The target is the ABC-type transport auxiliary lipoprotein component domain-containing protein from Idiomarina.

Target sequence: MKIKNVLAGSVSLAALFLAGCSSQSYNITQYRLPHLSQSVDAICPASQRSIVVGEAASKMGIQIQQDETRWHTAKQHRWSTPLSNQLQRSIQRLMLNDDCTGLLTVTIEDFYGSYNSHAVIAGHWQYEMENSANTVSGAFTEKVPLKADGYAALVNALDEAWLHSMDTISLSVNSMSGD

Starting minibinder: SLTKEEKIEMKMAALREFLKEAKKNGEIKNSTIAMFAAFDFLDEHDEYSDVDFTDEQKKKIVKDVMS

Predicted complex (target, then binder):
Amino acid sequence: MKIKNVLAGSVSLAALFLAGCSSQSYNITQYRLPHLSQSVDAICPASQRSIVVGEAASKMGIQIQQDETRWHTAKQHRWSTPLSNQLQRSIQRLMLNDDCTGLLTVTIEDFYGSYNSHAVIAGHWQYEMENSANTVSGAFTEKVPLKADGYAALVNALDEAWLHSMDTISLSVNSMSGD
Amino acid sequence: SLTKEEKIEMKMAALREFLKEAKKNGEIKNSTIAMFAAFDFLDEHDEYSDVDFTDEQKKKIVKDVMS
């Protein structure tokens, strides 16, 4: 028997017992939301479009809901830049009522892949109208089924869910702020 | 030196044992999570990085373990 065969068997058994705690991550894949790869200029300044991410979405590892109560942060599948920065760049492309006036703040509470094979984005938004004491707000939830298994399909579905989120928020803001 | 086929077989056996243990420990609720776990395991164990492991091969192992 060659040394490789003995070592391979031992490694398999040891990996099972150490799966939660010990491995060095050598094959790291980094992800950007696909729509940000398009060359599109920011339209609105950061003073008028703001992203706030919750603690789970602030992690560099992609979030997976294992079951109703347990979440896993991927160690080797990570955002290439902080998700907050990616979403900030995205939201600065969003006009409201064909304008950049007012301040839209979007708070991201959920940004993960579920065990039910969906990308899930949820949060709430607040819009402070220019030259007015009026503020409108709402919540949003977007669920997009994965088209395949794995992290690449999840990132594509999260991208779609985010584009839908912006559409939903825009419609709500325009409806509530237009009298 | 191991052939490509031998490397593939060893990597598949390692994945299968990993998934069986994770299922036994209650860490894999369903096939969707098993597939994420398969991706994580294979990326963490790159001893045979010169061998492609198709999504169909992963799916077959997951189906067998989760059945």

All structures and binding effects here are computed rather than measured, and may be mistaken.

Q: Could F53→L and K59→A cost the starting binder some of its grip on the target?

A: No, the predicted grip stays about as before. Binder position 53, in a loop, makes no lasting contact with either side chain, and K59 in helix 3 only grazes target D149, so alanine gives up little. The binder shifts, losing its T32 packing against target Y115 and its D43 backbone hydrogen bond to target N27. The start remains the running best.

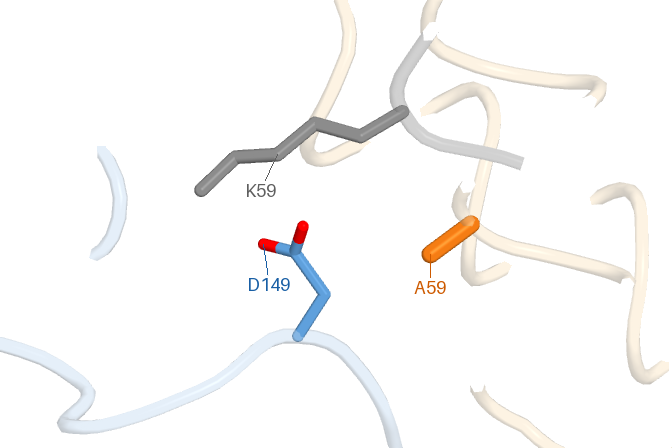
K59→A near target D149, with the old side chain gray, the new one orange and the target blue. Here and below, any dashes link polar atoms that lie close in one sampled model; only those that persist from model to model count as bonds in the text.

Q: Do A14→R, N30→S and D40→H compromise binding?

A: Yes, predicted binding is severely compromised. In the running best, binder N30 hydrogen-bonds to the backbone of target Y115, binder D40 bonds to target H72 and Y151, and binder A14 has no stable contact. Serine may fall short and histidine may poorly replace a carboxylate, but the variant cannot be placed reliably enough to check.

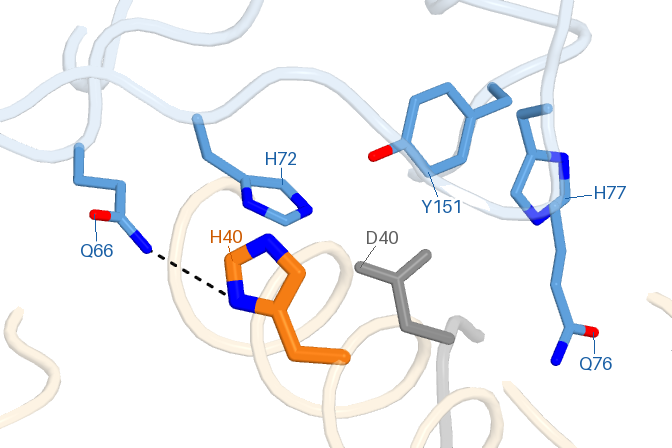
D40→H among target Q66, H72, Q76, H77 and Y151.

Q: Is binding lost with N30→Y, F36→M and D46→N?

A: Yes, modelled binding declines sharply. Binder F36, in helix 2, lies against target I64, G150, Y151 and L154. Methionine no longer reaches I64, suggesting that a ring fills this hydrophobic patch better. Binder Y30 trades the hydrogen bond to target Y115 for one to E68 and rests against D67 and Y115, while binder position 46 stays peripheral. In the shifted pose, binder K29 gains a salt bridge to target D67 but leaves Y115, and binder D40 loses its bond to target H72. No single substitution can be blamed.

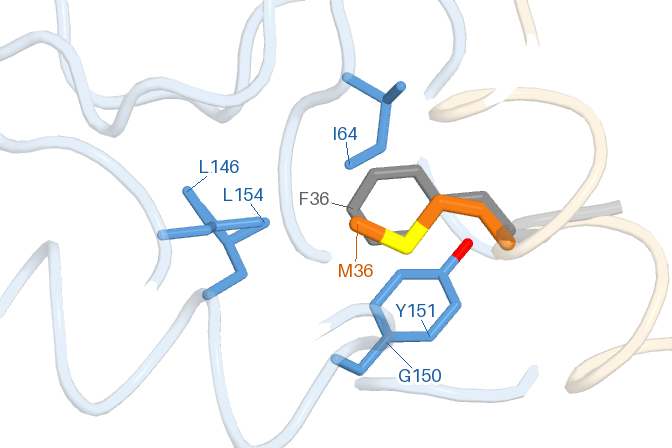
F36→M beside target I64, L146, G150, Y151 and L154.

Q: Would you judge that M10→R, F18→S and F36→M make a better or a worse binder?

A: A far worse binder is predicted, with no dependable placement on the target. The F36 ring is again removed. Binder M10 and F18, in helix 1, have no consistent target contact, though making them polar might unsettle the binder's own fold.

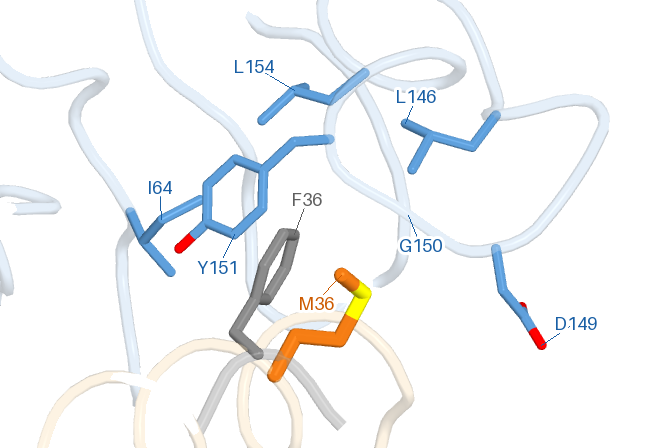
F36→M with target I64, D149, G150, Y151 and L154.

Q: Do D43→A and H45→L reduce binding to the target?

A: No, they increase predicted binding, and both enter the running best. Binder A43 gives up aspartate's hydrogen bond to target H77, keeps its backbone bond to N27 and settles against Q76. Binder L45 meets target I3, where histidine had no regular partner. The pose also shifts, bringing binder A14, E17 and F18 against target I3, L7 and V11, respectively. Added nonpolar contact may explain the gain, but this round does not separate the substitutions.

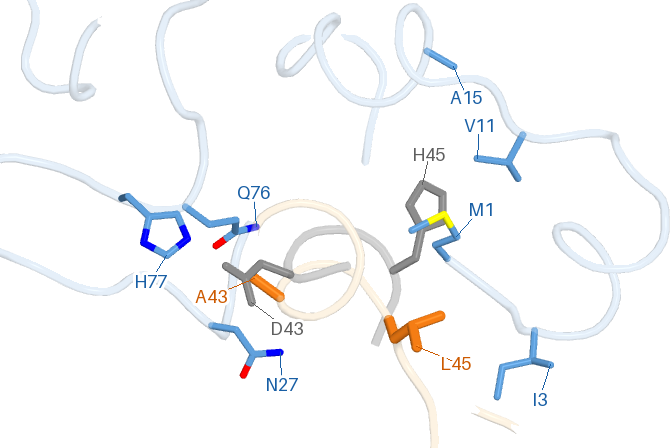
D43→A and H45→L with target I3, N27, Q76 and H77.

Q: Could E21→Q and E47→D loosen the binder's grip?

A: No, the computed grip is much the same, and neither is kept. Binder position 21 only brushes the target either way. Binder D47 retains glutamate's contacts with target K2 and I3 and adds a salt bridge to K2, with no evident net benefit.

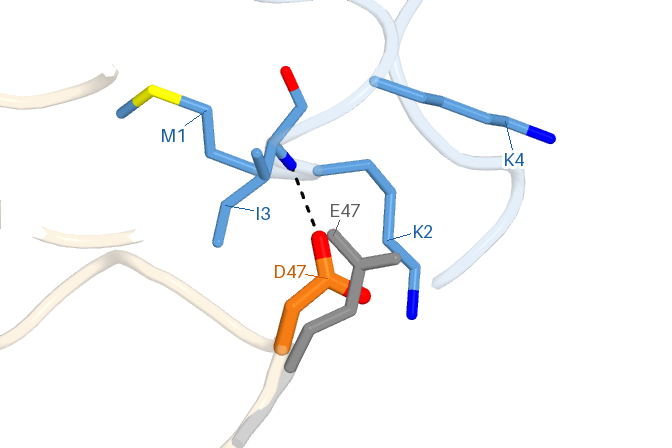
E47→D beside target M1, K2, I3 and K4.

Q: Can you tell me if A22→L, T32→H and F41→K compromise binding?

A: Yes, predicted binding suffers greatly, and no trustworthy pose emerges. In the running best, binder T32 nestles against target Y115 and S117 and hydrogen-bonds to S117. Binder F41 rests on target M1 and V6, while binder A22 skims target L13. Histidine may crowd the threonine's site, and lysine may put a charge against nonpolar partners.

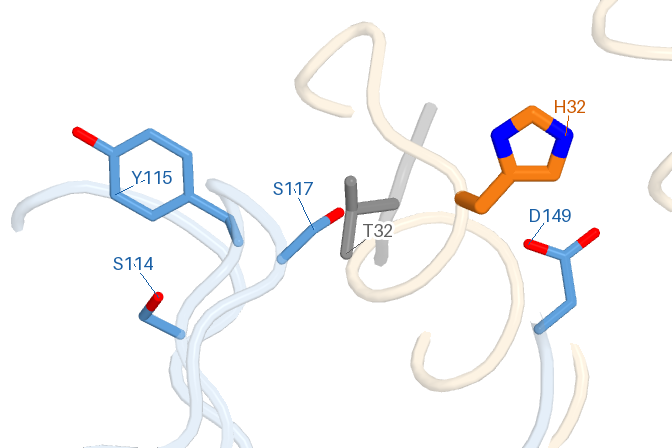
T32→H among target S114, Y115, S117 and D149.

Q: Is binding lost with K29→I, F39→E and L45→H?

A: No, the prediction is a gain, and this becomes the running best. Binder I29 lies against target D67 and Y115, as lysine did. Binder E39 preserves phenylalanine's packing with target G150 and Y151, adds a hydrogen bond to the Y151 backbone, and bonds through its own backbone to target H77. A carboxylate can accept a bond from a backbone amide, which plausibly helps, though its effect is not isolated. Binder position 45 returns to histidine and leaves target I3, and in the shifted pose helix 1 loses contacts with target I3 and L7, so those appear dispensable.

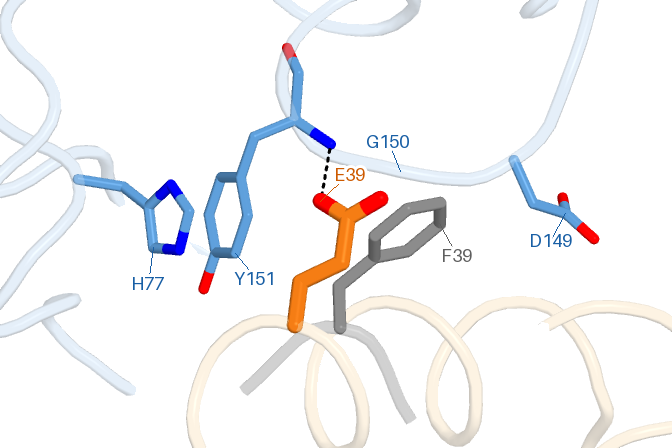
F39→E with target H77, D149, G150 and Y151.

Q: How would you assess D40→P with A43→E: a better binder or a worse one?

A: A much worse one is expected, and its pose is uncertain. Proline cannot make binder D40's hydrogen bonds to target H72 and Y151, and probably distorts helix 2. Glutamate also brings bulk and charge where binder A43 sits against target Q76.

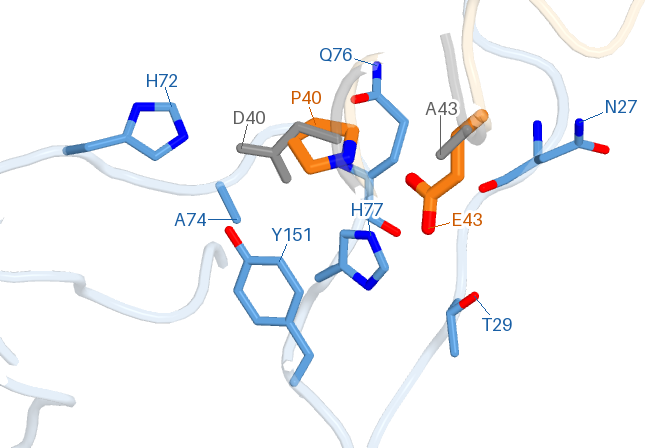
A43→E and D40→P laid onto the earlier design's pose, near target N27, H72, Q76, H77 and Y151.

Q: Do T32→N and D46→R reduce binding to the target?

A: Yes, they reduce computed binding. Binder N32 hydrogen-bonds to the backbone of target S114 and Y115 and still touches S117, but lacks threonine's Y115 packing and S117 bond. Binder position 46 moves from target Y26 to N27. The new contacts apparently do not repay what the pair gives up.

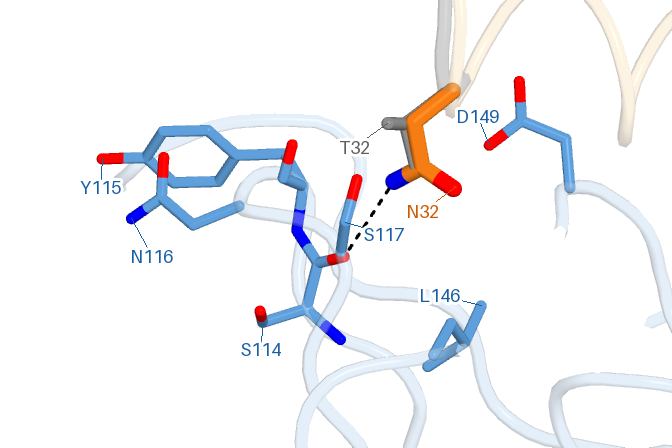
T32→N beside target S114, Y115, N116 and S117.

Q: Could N30→W, T32→W and S49→Q cost the binder some of its hold?

A: Yes, the modelled hold loosens drastically, leaving no credible pose. Binder N30 and T32 are compact residues that both engage target Y115, so there may be no room for the large tryptophan rings. Binder S49 has only a glancing contact with target N27 to lose.

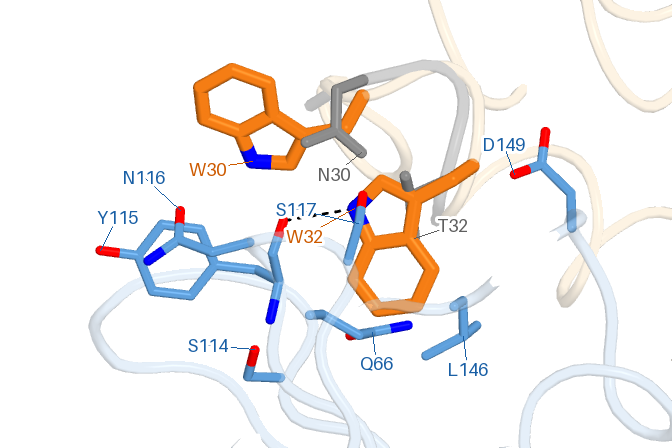
T32→W and N30→W near target Q66, S114, Y115 and S117.

Q: Is binding compromised by G26→W, I29→N and E47→Y?

A: Yes, binding is predicted to weaken. Binder W26 keeps the backbone hydrogen bond to target R70, and binder Y47 finds a new contact with target S22. However, binder N29 loses isoleucine's packing against target D67 and Y115. Binder T32 also leaves Y115 while gaining a bond to target D149, and binder E39 loses its bond to target H77. Reduced cover of Y115 is one plausible cause.

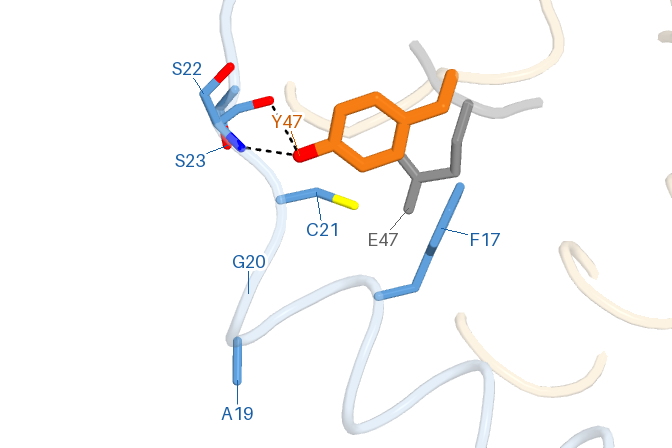
E47→Y near target F17, C21, S22 and S23.

Q: Is binding lost with F53→L alone?

A: No, predicted binding improves, and L53 joins the running best. The contacts do not explain why: neither residue in this binder loop stays in touch with the target, and binder T32 even loses its hydrogen bond to target S117. The same substitution brings no gain in the first round, but there it accompanies K59→A on a different background.

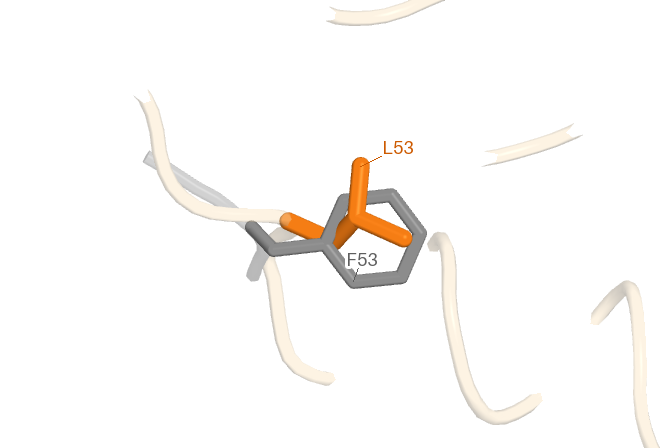
F53→L, with the old binder laid onto the new pose and no target residue close enough to draw.

Q: Do G26→Q, T32→R and D46→H turn this into a better or a worse binder?

A: A far worse one by prediction, with no reliable placement. Arginine may be too long for the spot binder T32 occupies against target Y115 and S117. Binder G26 bonds through its backbone to target R70 and binder D46 leans on target N27, so those substitutions could contribute too.

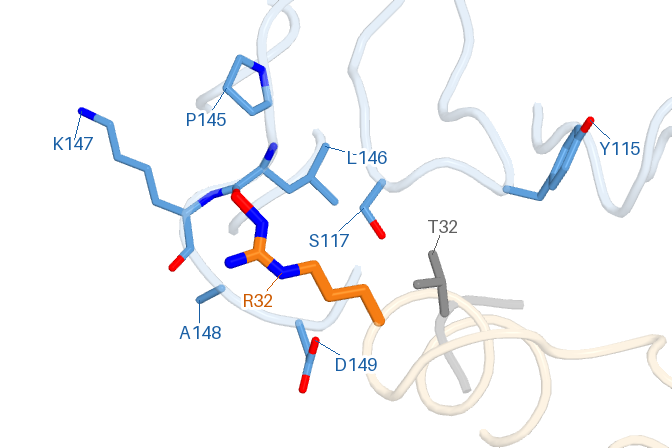
T32→R among target Y115, S117, L146 and D149.

Q: Do E39→D, D40→Y and E47→L reduce binding to the target?

A: Yes, they reduce expected binding steeply, and the pose is unresolved. Aspartate at binder position 39 may be too short to reach the target Y151 backbone, while tyrosine at 40 removes the carboxylate that bonds to target H72 and Y151. Binder E47 has no persistent contact in the running best, which stays unchanged.

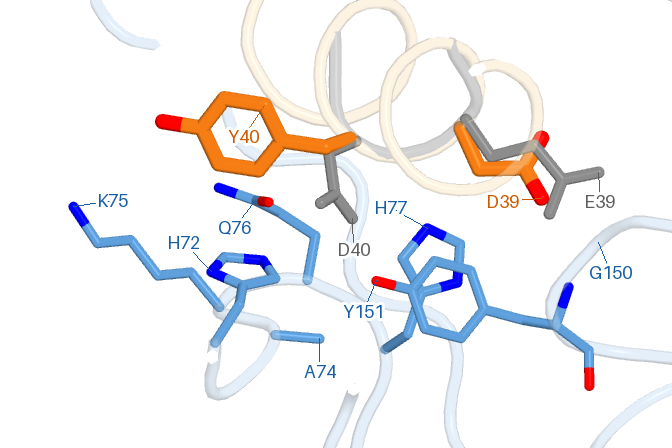
E39→D and D40→Y laid onto the earlier design's pose, near target H72, H77, G150 and Y151.

The best design overall carries K29→I, F39→E, D43→A and F53→L. It is predicted to bind far better than the start, with a confidently modelled interface.

Final sequence: SLTKEEKIEMKMAALREFLKEAKKNGEIINSTIAMFAAEDFLAEHDEYSDVDLTDEQKKKIVKDVMS

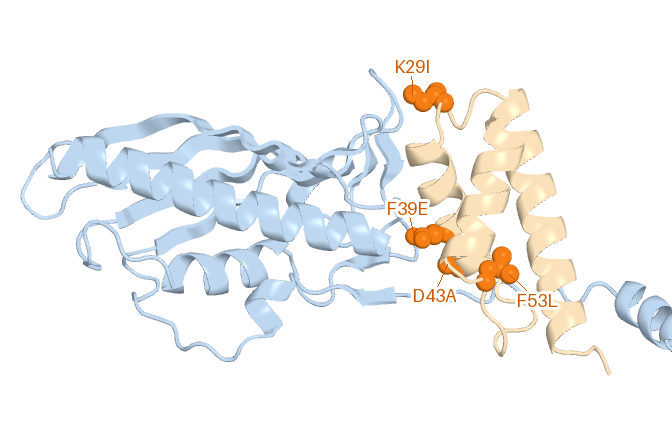
The final complex, with the target pale blue, the binder pale orange and side chains that differ from the start as orange spheres.

The predictions favor an interface carried by binder helix 2 and the loop before it. Around target Y115, they favor nonpolar I29 and I33, hydrogen-bonding N30 and compact T32 on the binder. Around target Y151, they favor the binder's aromatic F36 on the hydrophobic patch, E39 reaching the target backbone, and D40 bonding to target H72 and Y151. A small binder A43 suits target Q76, and binder L53 helps without direct contact.

They disfavor variants with bulky residues at binder position 32, asparagine at 29 or 32, methionine at 36, or replacements for N30 or D40. Each of those comes with other substitutions, so its individual cost remains an inference.